Side-chain changes in a minibinder against FabZ

The target is the 3-hydroxyacyl-[acyl-carrier-protein] dehydratase FabZ from an Omnitrophica bacterium: MLTIMQLEKILPQRYPFLLIDRVLNFEENKQLVAIKNVTINEPFFSGHFPNLPVMPGVLILEAMAQAAIILYAQSKHIRKNEVNYYFAKVDVKFKKSVVPGDQVRIEIEAEKMLTKMAITKATASVSGDIVAQGRIAFSIQKTEK

The starting design is a 79-residue minibinder: DDDPNASIEVVESLDDKGRPILELIFRYYGRVVVRMFVDDKGDFVTKSENLPRSKFLQFIRMLLRLAQRDPEVRAIFEQ

Predicted structure:
Amino acid sequence: MLTIMQLEKILPQRYPFLLIDRVLNFEENKQLVAIKNVTINEPFFSGHFPNLPVMPGVLILEAMAQAAIILYAQSKHIRKNEVNYYFAKVDVKFKKSVVPGDQVRIEIEAEKMLTKMAITKATASVSGDIVAQGRIAFSIQKTEK
Amino acid sequence: DDDPNASIEVVESLDDKGRPILELIFRYYGRVVVRMFVDDKGDFVTKSENLPRSKFLQFIRMLLRLAQRDPEVRAIFEQ
């Protein structure tokens, strides 16, 4: 289990774009389960949309990407800003809306975990129903100082 | 505020079967780096490639602002 304080040592994102609240389960180089709690007070509901508070799909994707990066970084013992991450290829489909009160469960499964790239299968669900699913491949480049 | 090398536009294109679709396109230095559309099963799809993670966050910020004021973008973005 990883708390928000531990996640801040892995991910450079901060409010309002640090989207993973907690890691519930982690198996090095294999899989990770994380959660995002969606509340009415999320900043992205300001203006999205009056009388229709729906979490934007692009932010669900960002949460899934953050979870995938946590799996990679924890497996390789990488801290924030030691590397840069690039989307090599992303293909994600959104099946259902996410609304305030939902807890998004994000399951990441490693398909390939290499020194300079990773390919993961990502599934986001709410109460057992898939809300988004796809593949996230990213490349890793060491940060120059 | 706005990066002159980044843009969001809505275009009409063809899917793999030659059917017309509306796509939301994020271009960065002239390259298409994010595509968002509704596929033939009604699923909302996001595809991206060759993009630094920081530029994806820039795309998110631009998209959320644009969706507030552009009904065409809003229609695609809502589903």

The site has two adjoining parts. The binder's fourth strand pairs, backbone to backbone, with a target strand running from Tyr85 to Phe94. Beside it, the binder's first helix lies across target Val58, Leu59, Leu61 and Glu62, while its second helix and tail reach the target loop carrying His48 and Phe49. All structures and binding outcomes here are predicted, not measured. Each mutant is built from the best design so far, which I call the reference, and is judged against it.

F56G, in the binder's first helix, gives a far looser predicted hold than the starting design. Binder Phe56 rests against target Val58, Leu61 and Phe87, bridging the helix and strand of the site. With glycine there, the binder cannot be placed reliably on the target. Losing the ring probably empties a hydrophobic space, and glycine may also destabilize the helix. The starting design remains the reference.

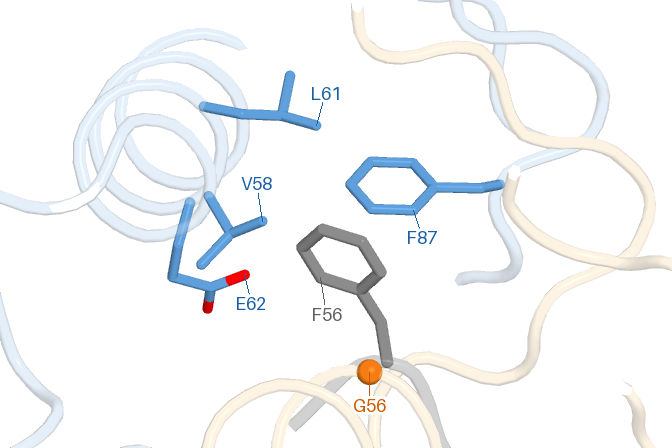
F56G, with the old side chain in gray, the new residue in orange, and target Val58, Leu61, Glu62 and Phe87 in blue. In every panel, a dashed line is a polar contact in that particular model; the description keeps to bonds found in a majority of the models.

Carrying E78M in its tail, the binder is expected to attach more firmly. The glutamate touches target Phe49, whereas methionine reaches His48 and Pro56 as well, both of which binder Phe77 gives up. A flexible, uncharged side chain plausibly suits this cluster of rings better than a carboxylate does. This mutant becomes the reference.

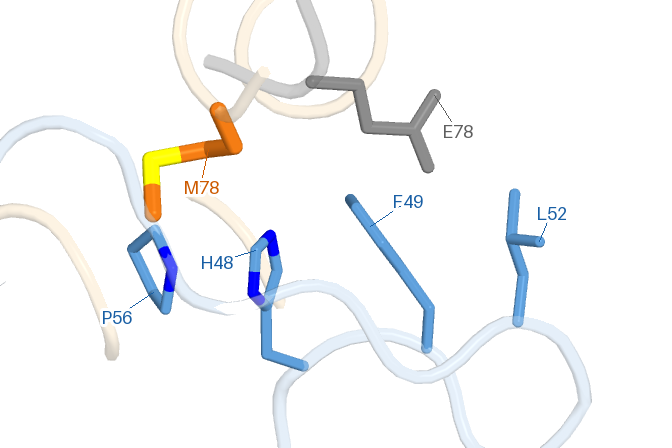
E78M beside target His48, Phe49, Leu52 and Pro56.

With S48V, in the binder's fourth strand, the modelled interaction gains a great deal of strength. Valine keeps serine's backbone hydrogen bonding and packing with target Val90 and adds contact with Phe87, although binder Leu64 leaves target Pro56. The likely benefit is a nonpolar side chain in place of a hydroxyl in hydrophobic surroundings. S48V joins E78M in the reference.

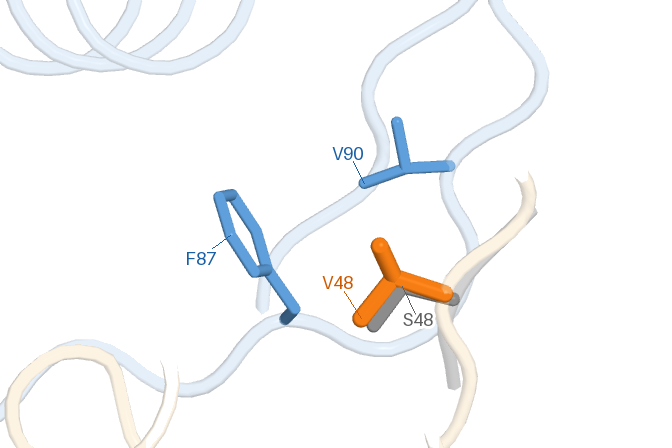
S48V with target Phe87 and Val90.

The F56I mutant is predicted to be much the weaker binder. In the reference, binder Phe56 touches target Val58, Leu61, Glu62 and Phe87; isoleucine reaches only Phe87. Binder Leu57 and Ile60 also lose contact with target Glu62. Hydrophobic character alone seems insufficient here, and I infer that the ring's size and shape are needed to span the site. Phenylalanine stays.

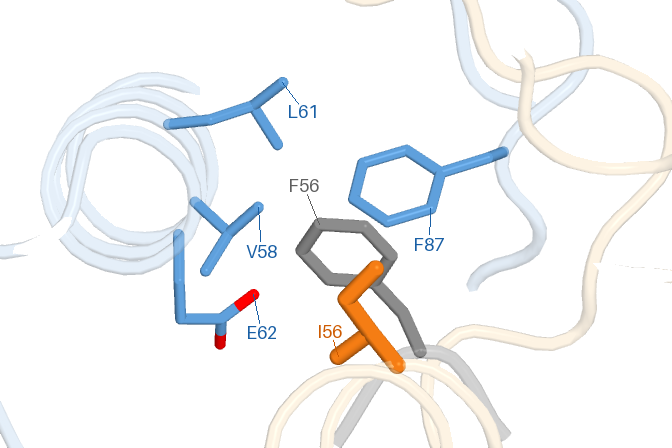
F56I among target Val58, Leu61, Glu62 and Phe87.

Judged against the reference, K47Y has a looser computed hold. Binder Lys47, on the pairing strand, forms a salt bridge with target Asp91. Tyrosine still lies against that aspartate but offers it no positive charge, which may account for the loss. The reference keeps its lysine.

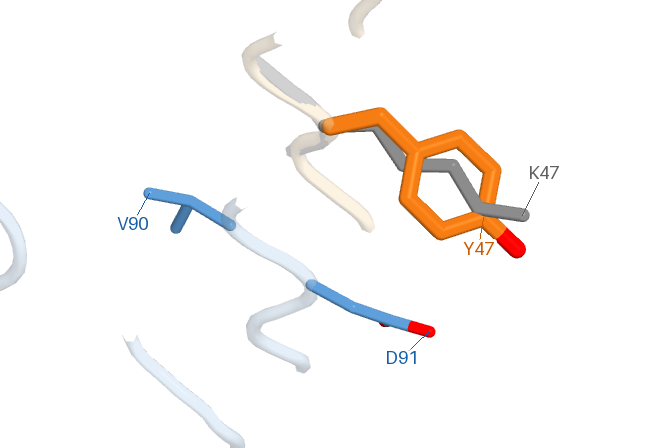
K47Y next to target Val90 and Asp91.

With I25V, the binder is predicted to attach about as firmly as before. The position is in the binder's second strand, and neither residue makes lasting contact with the target. Removing a methyl group away from the interface appears to matter little, and the mutation is not carried forward.

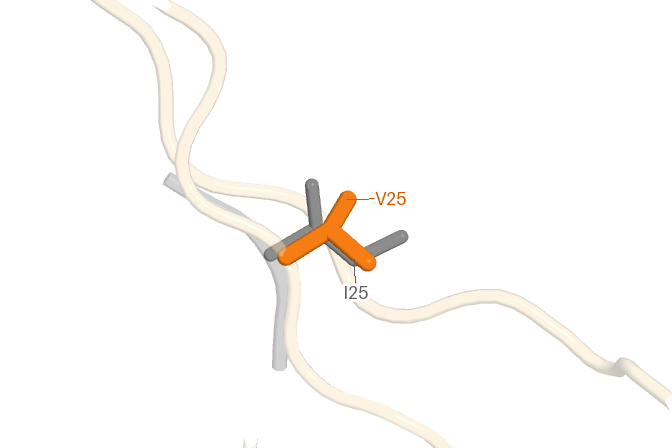
I25V, with no target residue close enough to be drawn.

Q79Y, at the binder's C-terminus, costs the modelled interaction strength. Gln79 makes a backbone hydrogen bond with target Gly57. Tyrosine instead lies against target Phe94, Lys95 and Lys96, hydrogen bonding to the backbone of the lysines. Meanwhile, binder Phe56 and Phe59 lose target Val58, binder Met36 picks it up, and binder Leu64 regains target Pro56. The new contacts apparently do not repay the disturbance around the target helix, so Gln79 stays.

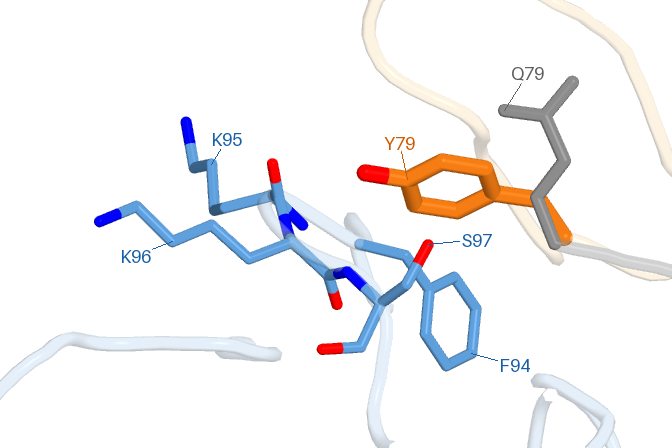
Q79Y with target Phe94, Lys95, Lys96 and Ser97.

The P52E mutant is computed to be neither clearly stronger nor clearly weaker. At the end of the binder's fourth strand, proline and glutamate both lean on target Tyr86. That contact seems not to depend on the proline ring, and the added charge finds no evident partner. The reference is unchanged.

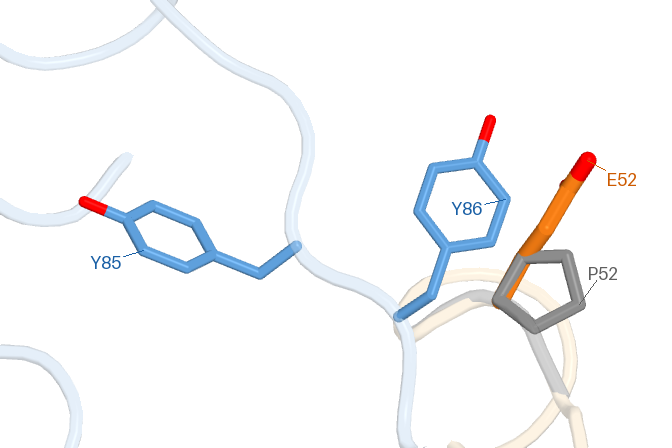
P52E beside target Tyr85 and Tyr86.

L64F, in the binder's first helix, leaves the predicted hold about where it was. In the reference, leucine touches the target's Phe44; phenylalanine keeps that contact and extends to target Pro56 and Leu59. However, binder Phe56 and Ile60 come away from target Glu62. Gains at one end of the helix may be offset by losses at the other, and Leu64 is retained.

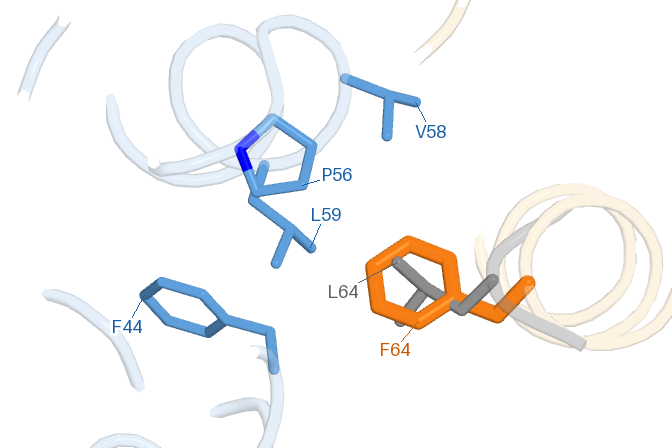
L64F near target Phe44, Pro56, Val58 and Leu59.

Carrying R61K, the binder is expected to attach with much the same firmness. Both side chains extend from the first helix to target Phe17. Each has a long aliphatic stem and a positive tip, so the guanidinium group appears to contribute nothing special. The reference keeps Arg61.

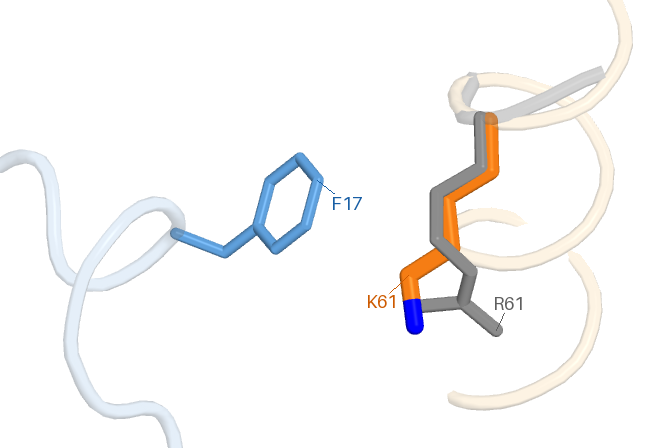
R61K with target Phe17.

With L63V, the computed interaction loses strength. Binder Leu63, also in the first helix, sits against target Val58, which the shorter valine only grazes. The backbone hydrogen bond from binder Gln79 to target Gly57 goes too, although binder Leu64 gains target Pro56. Reduced reach is the likely cause, perhaps compounded by valine's lower helix propensity. The mutation is dropped.

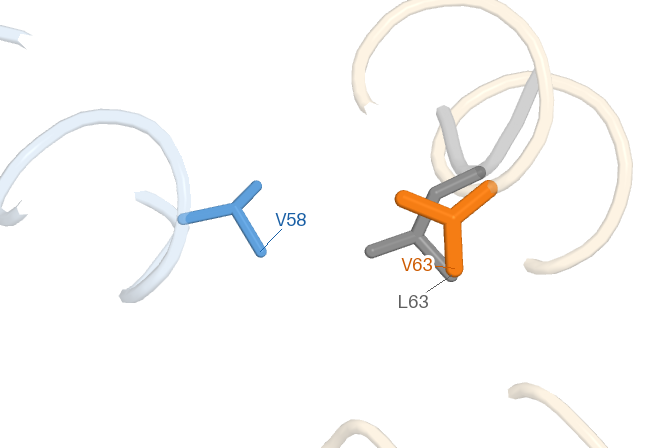
L63V beside target Val58.

The V48A mutant is predicted to bind about as well as the reference. Alanine preserves the backbone pairing and packing with target Val90 but loses Phe87, which binder Leu51 now touches; binder Phe56 also loses target Glu62. This suggests that the large gain from S48V owes more to replacing the polar serine than to reaching Phe87, though Leu51 may be compensating. Val48 stays.

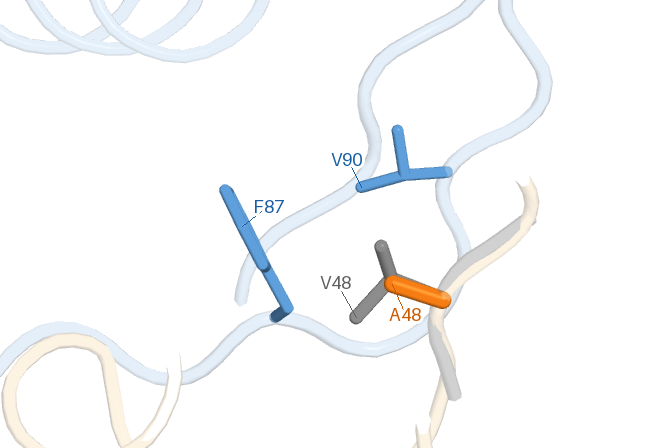
V48A with target Phe87 and Val90.

T46I, in the binder's fourth strand, gives a firmer predicted hold. Threonine touches target Leu61 and pairs through its backbone with Val92. Isoleucine does both and also meets target Val58 and Phe94. It retains the beta-branching that suits a strand while exchanging a hydroxyl for more hydrocarbon, which probably fills the space between the target's helix and strand better. The reference now carries T46I/S48V/E78M.

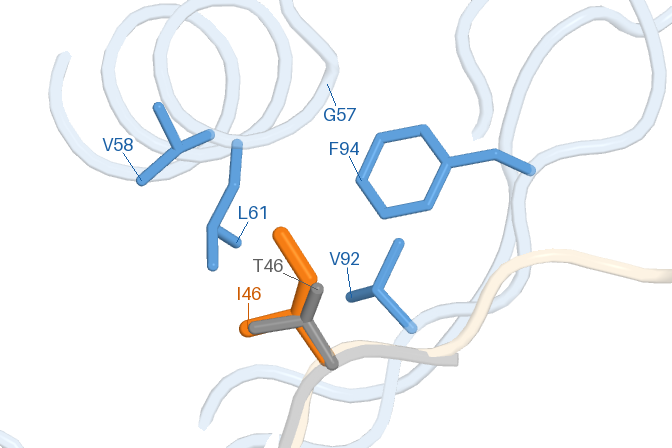
T46I among target Gly57, Val58, Leu61, Val92 and Phe94.

With E49R, the binder is expected to attach about equally firmly. The glutamate, on the pairing strand, only brushes target Phe87 and Ala88. Arginine lies against target Lys89, bringing like charges together, and the salt bridge between binder Lys47 and target Asp91 disappears. Added packing may balance poorer electrostatics, or that bridge may matter less than K47Y suggests. Glu49 is retained.

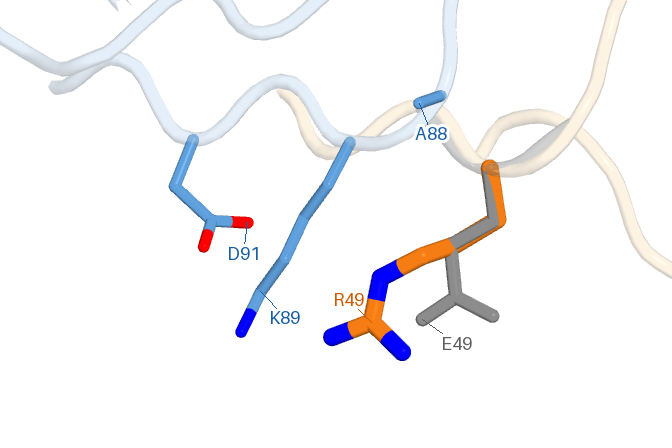
E49R near target Ala88, Lys89 and Asp91.

L51F weakens the modelled interaction. Either residue at this position in the fourth strand hydrogen bonds through its backbone to target Phe87, so the local contacts do not explain the result. Elsewhere, binder Arg53 gains target Tyr86, but binder Leu57, Met78 and Gln79 lose target Glu62, Pro56 and Gly57, respectively. The bulkier ring may shift how the whole binder sits. Leu51 stays.

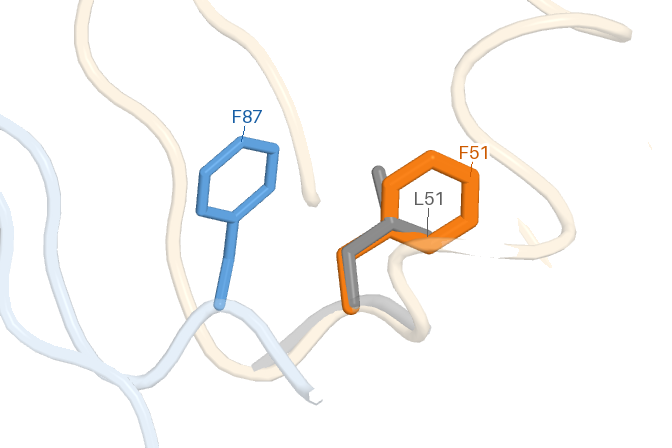
L51F beside target Phe87.

The L57N mutant is predicted to be neither appreciably stronger nor weaker. Binder Leu57, in the first helix, rests on target Phe17 and Glu62, while asparagine instead hydrogen bonds to target Gln13 and Glu62. This patch has both polar and nonpolar groups, and one kind of contact seems to substitute for the other. The reference does not change.

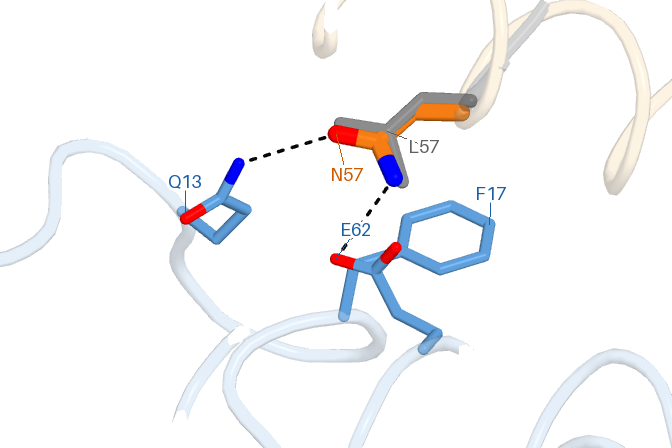
L57N with target Gln13, Phe17 and Glu62.

For N50D, the computed hold is essentially that of the reference. Asparagine and aspartate both link the binder's fourth strand to target Phe87 and Ala88 through backbone hydrogen bonds. Since those bonds do not involve the side chain, a similarly shaped acid is presumably easy to accommodate. Asn50 is kept.

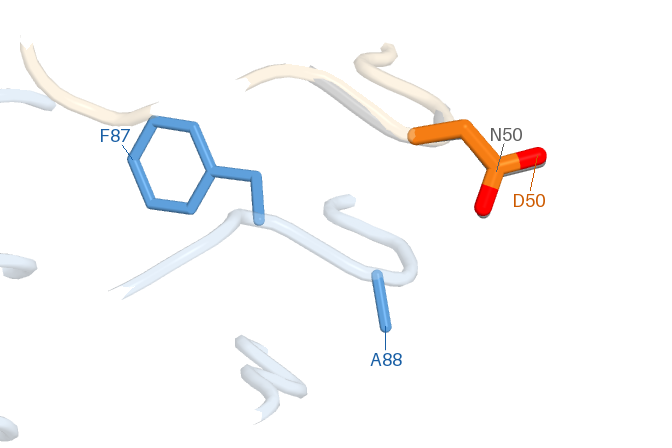
N50D next to target Phe87 and Ala88.

Carrying L57R, the binder is expected to attach with roughly unchanged firmness. Arginine keeps leucine's contact with target Phe17 but loses Glu62, forming no salt bridge to it despite the opposite charge. Together with L57N, this suggests a position that accepts quite different chemistries. Leu57 remains.

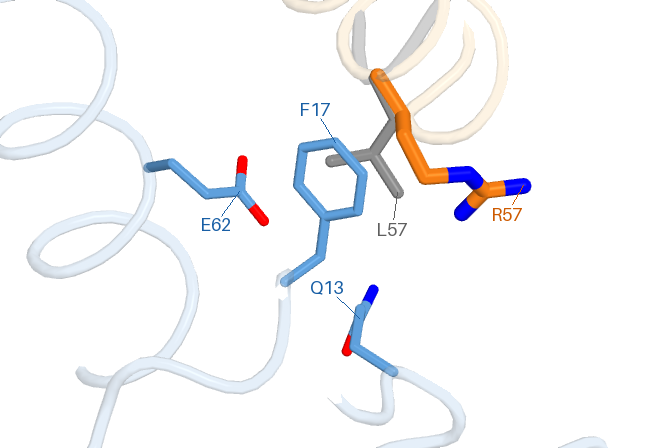
L57R with target Gln13, Phe17 and Glu62.

The best design overall is T46I/S48V/E78M, predicted to bind far more strongly than the start, with a confidently modelled interface: DDDPNASIEVVESLDDKGRPILELIFRYYGRVVVRMFVDDKGDFVIKVENLPRSKFLQFIRMLLRLAQRDPEVRAIFMQ

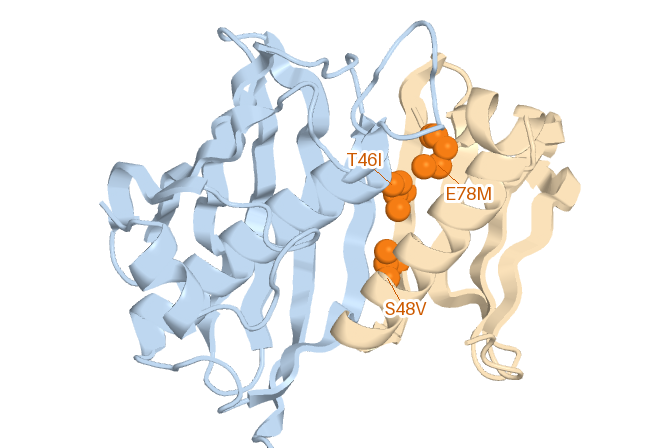
The whole final complex, with the target in pale blue, the binder in pale orange and the side chains of T46I/S48V/E78M as orange spheres.

The predictions favor a binder that pairs with the target strand from Tyr85 to Phe94 and covers the neighboring hydrophobic surface with nonpolar side chains. On the binder's strand, that means isoleucine over threonine at 46, and valine or alanine rather than serine at 48. In the first helix, they favor the aromatic ring of Phe56 between target Val58, Leu61 and Phe87, and the reach of Leu63 toward target Val58. In the tail, methionine at 78 suits target Phe49 and Pro56 better than glutamate does.

Around this core, binder Lys47 pairs with target Asp91 and is preferred to tyrosine. Binder Asp39, Asp43 and Arg53 form salt bridges with target Lys93, Lys95 and Glu62, respectively, although no mutant tests them. Binder positions 25, 49, 50, 52, 57, 61 and 64 tolerate the substitutions tried, without predicted gain. The changes to avoid are smaller side chains at 56 or 63, phenylalanine at 51 and tyrosine at 79, each of which disturbs the modelled contacts with the target helix that begins at Gly57.